# Minibinder variants against a Luteimonas fimbrial protein

The target was an isopeptide-forming domain-containing fimbrial protein from Luteimonas, possibly a single domain of it.

Target sequence: ADATGSVGNVVVASNPAGGNDPEPVCTSCETEHPVVATSITVAKTSNPATGSEVSPGDTLTYTLTATVANSATTEVLTLSDTLGTGLTFGSVTDAGAFACTGALTCTLPAGTLPGVYTLTYTATVNADATGSVGNVVVASNPAGGNDPEPVCT

Starting binder sequence: SSAELEARLDALEQKVQREQPKFVARLMEEGKADMEGYRELMREVEALAEVYPPAAGLLAQLRIIFSQMEEELAKRAAAQ

Structure prediction before any mutation:
Amino acid sequence: ADATGSVGNVVVASNPAGGNDPEPVCTSCETEHPVVATSITVAKTSNPATGSEVSPGDTLTYTLTATVANSATTEVLTLSDTLGTGLTFGSVTDAGAFACTGALTCTLPAGTLPGVYTLTYTATVNADATGSVGNVVVASNPAGGNDPEPVCT
Amino acid sequence: SSAELEARLDALEQKVQREQPKFVARLMEEGKADMEGYRELMREVEALAEVYPPAAGLLAQLRIIFSQMEEELAKRAAAQ
Repeated sequence: ADATGSVGNVVVASNPAGGNDPEPVCTSCETEHPVVATSITVAKTSNPATGSEVSPGDTLTYTLTATVANSATTEVLTLSDTLGTGLTFGSVTDAGAFACTGALTCTLPAGTLPGVYTLTYTATVNADATGSVGNVVVASNPAGGNDPEPVCT
Repeated sequence: SSAELEARLDALEQKVQREQPKFVARLMEEGKADMEGYRELMREVEALAEVYPPAAGLLAQLRIIFSQMEEELAKRAAAQ
């Protein structure tokens, strides 16, 4: 069953028909509980900031932030980062609550409580880099699971 | 053997996948913190990590969730 918006419960009071019995009075015959869905959002920032000029050999530090709101997760959240042309991966300098493999695949476990979770890693601008450099994070969780798709912001 | 230890790790990972959300849901939805039950789960993983270093990552994640549960309990106590 879908639990969106709210859930409620109604009790109806009634008497048998006939006679002079007073009608029942129900002063608290219903409940209502708002249902707030888990929210998962992901953001990426960089130092130097996006748009800043960089030179070959420079180190960029990227911060990935996952925000879990309202309810704890029930599925693994995966962040997969892909470096653009002209960058070479350095290291994960602070994984936070994430478990990372060396290919920039980092996960938060099922049962992650609401909170803000960050990880940081470095990349170096290659000696032959031209134009601009950048990268893209993709956030995912199991298809058909009980958690919403993560939203990149 | 290494294969036996990896099979134990796989089994514990699956156990954690099933059970960790239940500990957290009990805390978040019912306000009940079975911290000793969670410590028992951590001890199972700790025992494997003593003899099989690849289990250290699972242990580290469990410790982080434990700390988050402690923070949540403290937050609820302060709201009283």

The structures and binding effects described here, however plausible, were all computed rather than measured.

## Along the target's P109–P114 loop

Step 1 made two edits to the binder, P21→Y in helix 1 and M69→I in helix 3. P21 had rested against target A110 and G111, while M69 only grazed target L113. Judged against the baseline (the best design so far, here the starting one), the pair conferred diminished predicted binding. No reliable pose emerged. Tyrosine may have been too large to sit so close to the loop, but neither edit could be blamed alone.

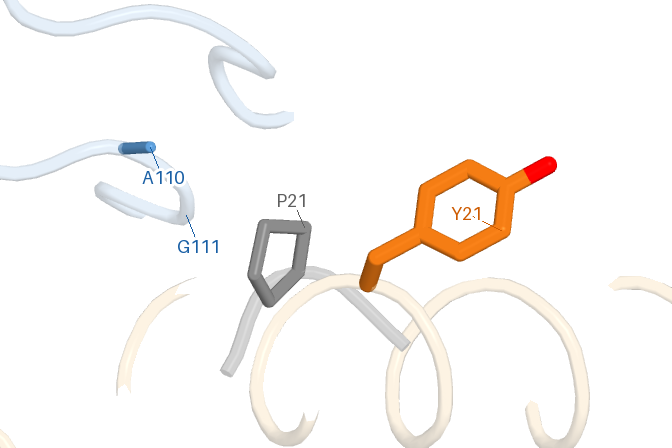
P21→Y near target A110 and G111, overlaid on the earlier pose, with the old side chain gray, the new one orange and target residues blue. Throughout, dashed lines are the polar contacts of just the one model drawn; only those that persist from model to model count as bonds in the text.

Step 2, I65→V, shortened a helix 3 side chain that lay against target P109. According to the prediction, the variant bound worse than the baseline. Its placement was uncertain, though valine, one carbon smaller, plausibly fell short of the loop.

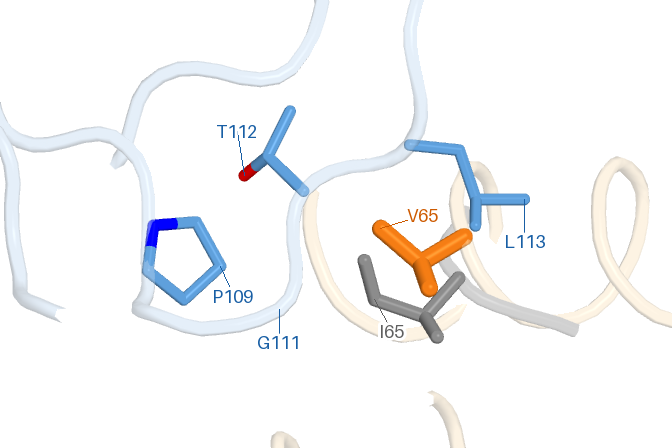
I65→V beside target P109, G111, T112 and L113.

Step 3 was Q68→R, also in helix 3. The glutamine had touched target L113 and Y117 and hydrogen-bonded to the latter. Next to the baseline, the variant was predicted to bind far better, and the edit was carried forward. R68 still lay against target L113 but now hydrogen-bonded to the backbone of target P114. Arginine's length probably let it cover the leucine while offering its tip to a backbone carbonyl.

Other binder residues shifted too. Q61 gained a hydrogen bond to the target's A97 backbone and contact with its F98, and M69 settled against its L113. I65 lost contact with target P109, and E72 with target L113.

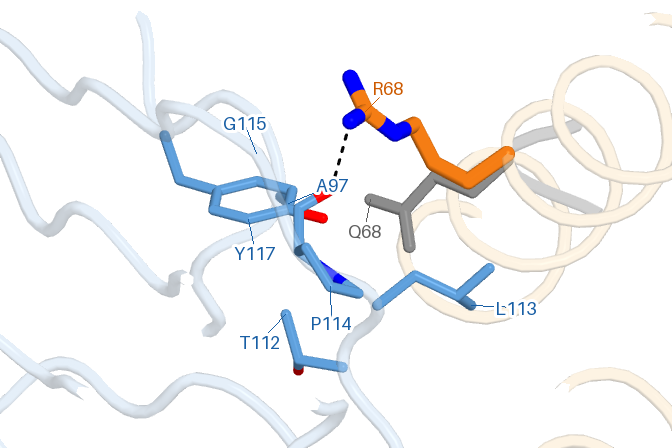
Q68→R among target A97, L113, P114 and Y117.

Step 4, Q20→F, replaced a helix 1 glutamine that hydrogen-bonded to the backbone of target A110. The variant was expected to associate far less readily than the baseline, which now carried R68. It had no dependable pose. Phenylalanine's side chain cannot make that hydrogen bond, so it may have left a polar backbone group without a partner.

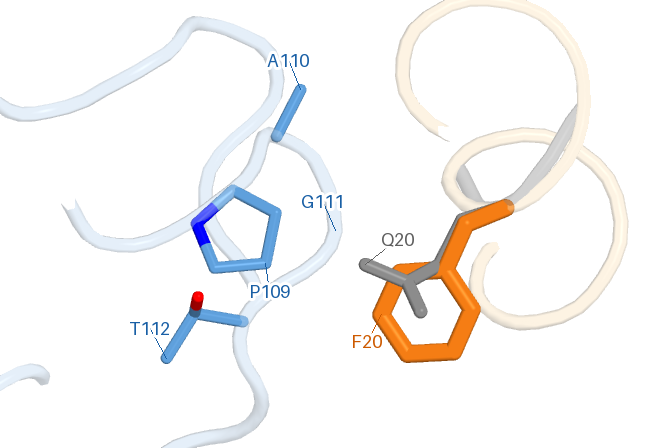
Q20→F next to target P109, A110, G111 and T112.

Step 5, I65→G, removed a binder side chain that by then leaned on target T112. Applied to the baseline, the edit was predicted to be highly detrimental to binding. The new contacts could not be established. Glycine likely left a gap at the interface, and its flexibility may also have loosened helix 3.

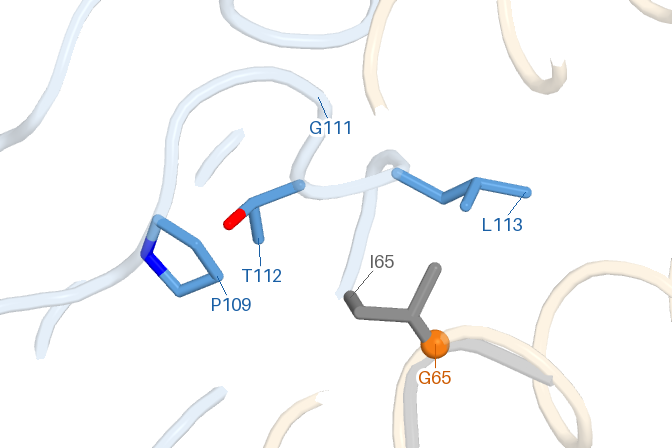
I65→G overlaid on the earlier pose, with target P109, G111, T112 and L113.

## Helix 3 at target A97

Step 6 was I64→Q, at a binder position where isoleucine covered target A97. The upshot was much weaker predicted binding than the baseline's. The variant could not be placed with confidence. An alanine methyl group offers nothing to a polar amide, so the edit probably gave up a hydrophobic contact for no return.

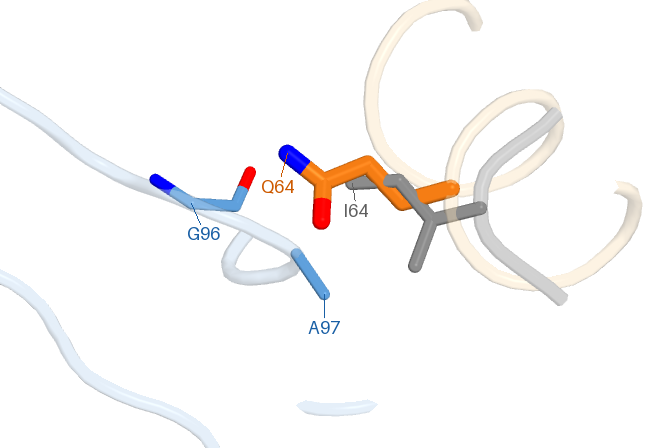
I64→Q facing target G96 and A97.

Step 7, I64→A, put a small nonpolar residue in place of the same isoleucine over target A97. Compared with the baseline, it conferred greatly diminished computed binding, again without a trustworthy pose. Together with step 6, this suggested that the position needed both hydrophobic character and enough bulk to reach the target.

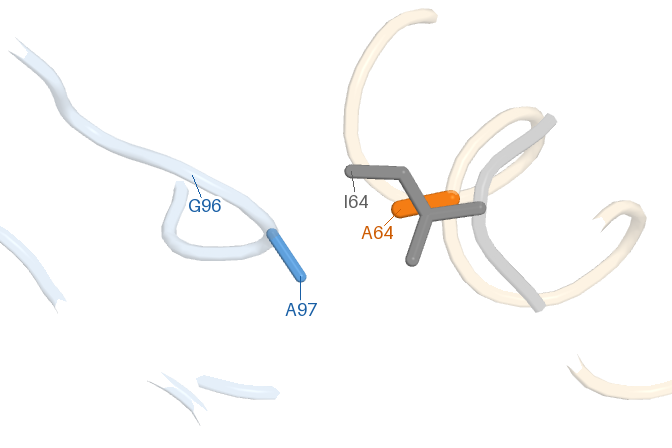
I64→A facing target G96 and A97.

## The binder face around target A110–L113

Step 8, V24→F, enlarged a helix 1 residue that nestled against target G111 and L113. According to the prediction, the variant bound far worse than the baseline. Its pose was unresolved, but a phenyl ring may have held the helix away from a loop that valine approached closely.

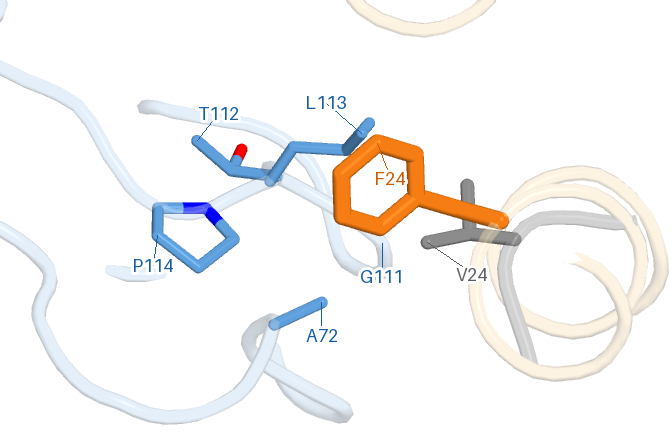
V24→F overlaid on the earlier pose, near target A72, G111, L113 and P114.

Step 9, P21→F, changed only the binder proline that sat on target A110 and G111. Next to the baseline, the variant bound much more weakly in the prediction, and no clear arrangement was found. Both aromatic residues tried here appeared in poorer variants, consistent with a space too shallow for a large ring.

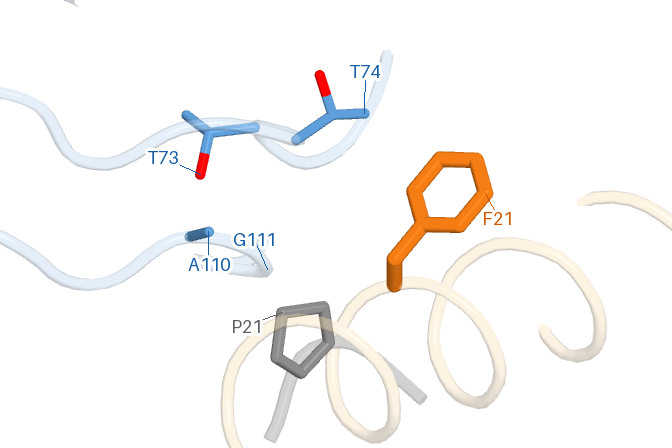
P21→F with target T73, T74, A110 and G111.

Step 10 repeated I65→V, this time in the R68 binder, where the isoleucine touched target T112. The variant was expected to associate far less readily than the baseline. Its contacts remained uncertain. With valine disfavored in two backgrounds and glycine in one, isoleucine's full length seemed to matter.

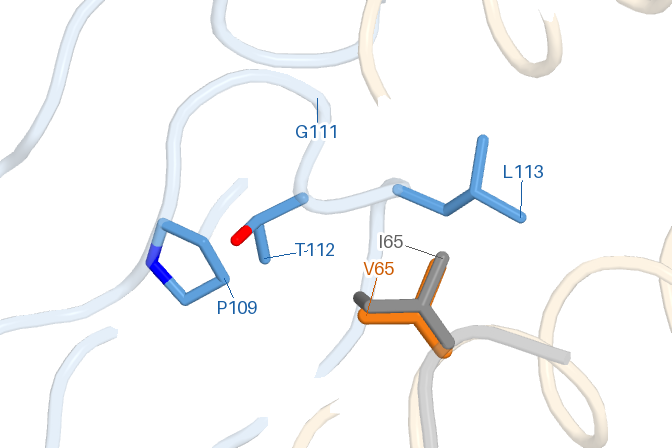
I65→V in the R68 binder, beside target P109, G111, T112 and L113.

## The flanks, at target A97–A99 and L113–P114

Step 11 combined Q61→W and E72→W in helix 3. Binder Q61 had hydrogen-bonded to the backbone of target A97 and T107 and touched target F98, A99 and P109, whereas binder E72 merely brushed target L113. Applied to the baseline, the pair was predicted to be severely detrimental, and it gave no credible pose. Losing the many contacts of Q61 seemed the likelier cause, although the two edits were not tested separately.

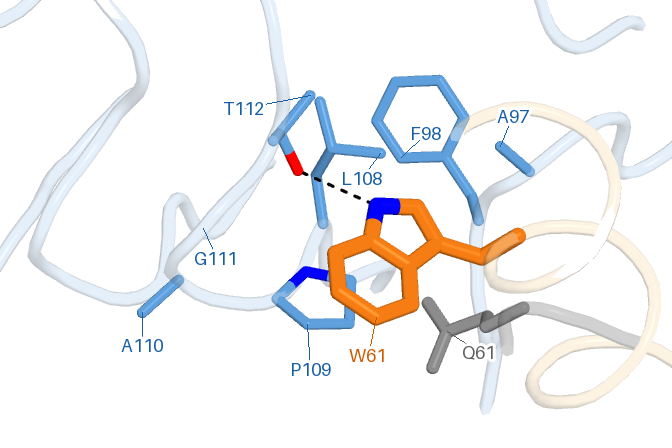
Q61→W among target A97, F98, L108, P109 and T112.

Step 12, R68→L, replaced the binder arginine that lay along target L113 and bonded to the target's P114 backbone. What came out was far poorer predicted binding than the baseline's, with no settled pose. Leucine could in principle pack against another leucine, so the result suggested that this position also needed reach and a hydrogen-bond donor.

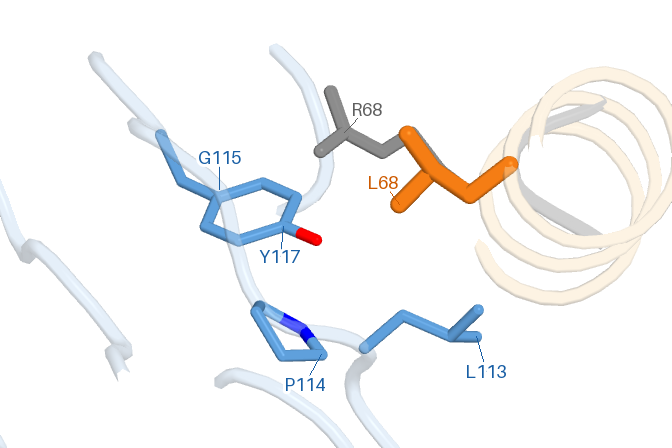
R68→L overlaid on the earlier pose, with target L113, P114, G115 and Y117.

Step 13, V24→W, returned to the binder valine against target G111 and L113. Judged against the baseline, it conferred sharply diminished predicted binding. Where the indole would sit was unclear, but as with phenylalanine, crowding of the loop was a reasonable explanation.

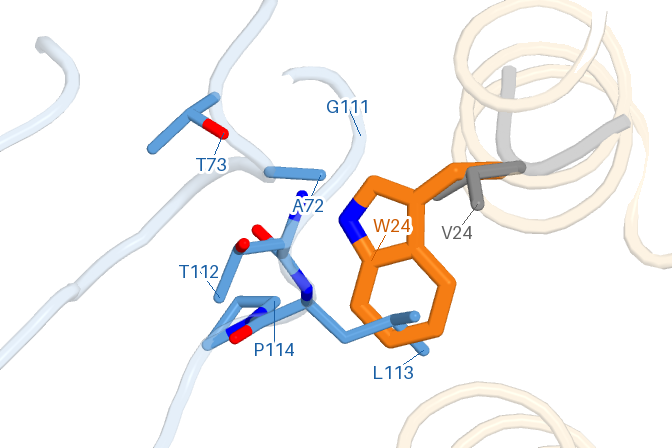
V24→W overlaid on the earlier pose, near target A72, T73, G111 and L113.

## Around target A95–C100 and P109–G111

Step 14 was Q61→H. The binder glutamine had bridged the backbones of target A97 and T107 while contacting target F98, A99 and P109. According to the prediction, the variant bound better, and it became the baseline. H61 kept the hydrogen bond to the target's A97 backbone and pressed against its A97 and P109.

In helix 1 of the binder, Q17 gained a hydrogen bond to the backbone of target A110. Q20 now touched target G111 and bonded to its backbone, while V24 lost contact with that glycine. Histidine's compact polar ring may have fitted between the two target loops in a way that seated helix 1 better.

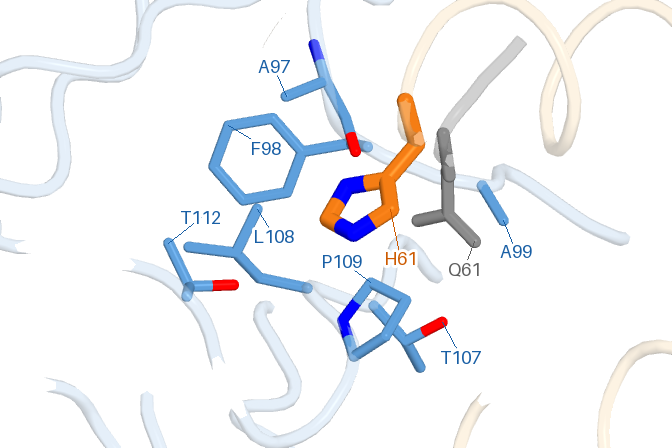
Q61→H among target A97, F98, A99, T107 and P109.

Step 15 paired Q17→N in helix 1 with G57→Q in helix 3. Binder Q17 had hydrogen-bonded to the backbone of target A110, and G57 had made no lasting contact with the target. Next to the baseline, the variant was predicted to bind better, and both edits were kept.

N17 preserved the backbone bond and also lay against target V76 and A110. Q57 reached target A95 and the strand residues A99 and C100, hydrogen-bonding to the C100 backbone. At target L113, binder M28 gained contact as M69 lost it. The shorter amide may have fitted more snugly, and replacing glycine may have extended the interface and steadied the helix, but the share due to each edit was unknown.

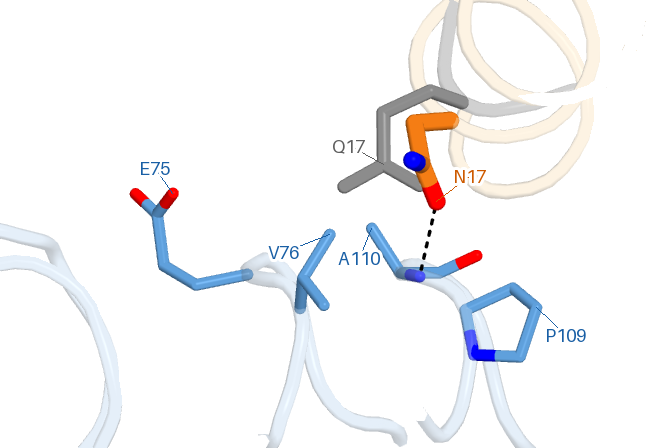
Q17→N beside target E75, V76, P109 and A110.

Step 16, H61→I, exchanged the binder histidine that touched target A97 and P109 and bonded to the A97 backbone. The variant was expected to associate far less readily than the baseline. The modelled binder adopted a different pose, with I61 against target T74. Isoleucine's side chain cannot hydrogen-bond, so the edit may have removed an anchor that set the binder's orientation.

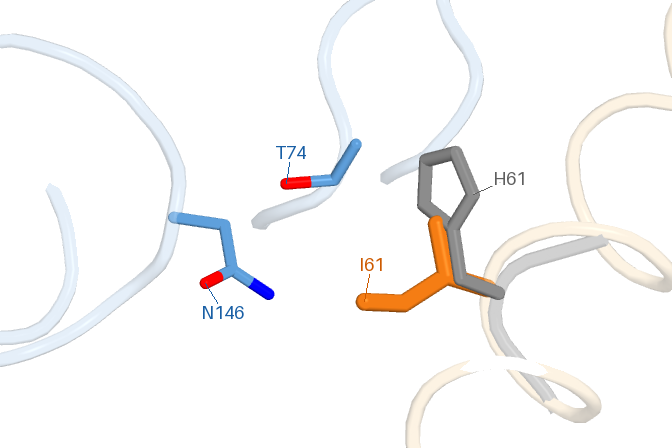
H61→I near target T74 and N146, with the old binder superimposed on the new pose.

## The whole interface

The best design overall was the step 15 variant, carrying Q17→N, G57→Q, Q61→H and Q68→R. It was predicted to bind far better than the starting design, and its interface was modelled with confidence.

Final binder sequence: SSAELEARLDALEQKVNREQPKFVARLMEEGKADMEGYRELMREVEALAEVYPPAAQLLAHLRIIFSRMEEELAKRAAAQ

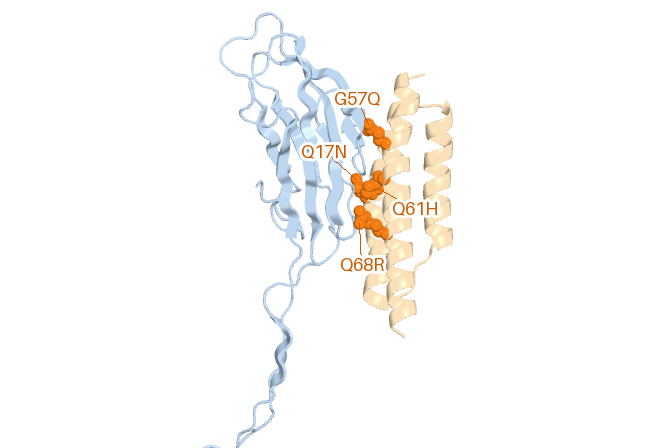
The final complex, with the target pale blue, the binder pale orange and the side chains that differ from the start as orange spheres.

The predictions favored a binder that met the target's exposed backbone with polar side chains and its small nonpolar patches with closely fitting ones. On helix 1, that meant amides at positions 17 and 20 to bond to the backbone at target A110 and G111. Compact residues suited the positions alongside, with P21 over target A110 and G111, and V24 joining the longer M28 at target L113.

On helix 3, the favored side chains were histidine at 61 for the target's A97 backbone and isoleucines at 64 and 65 for target A97 and T112. Glutamine at 57, assessed only together with N17, added a bond to the target's C100 backbone. Position 68 did best with arginine, a long donor lying across target L113. Its hydrogen bond went to target Y117 in the final model rather than P114, so the exact partner was less certain than the preference.

The predictions argued against aromatic rings at binder positions 20, 21 and 24, smaller residues at 64 and 65, a polar one at 64, and tryptophans at 61 and 72 together. They also disfavored trading the hydrogen-bonding side chains at 20, 61 or 68 for purely hydrophobic ones.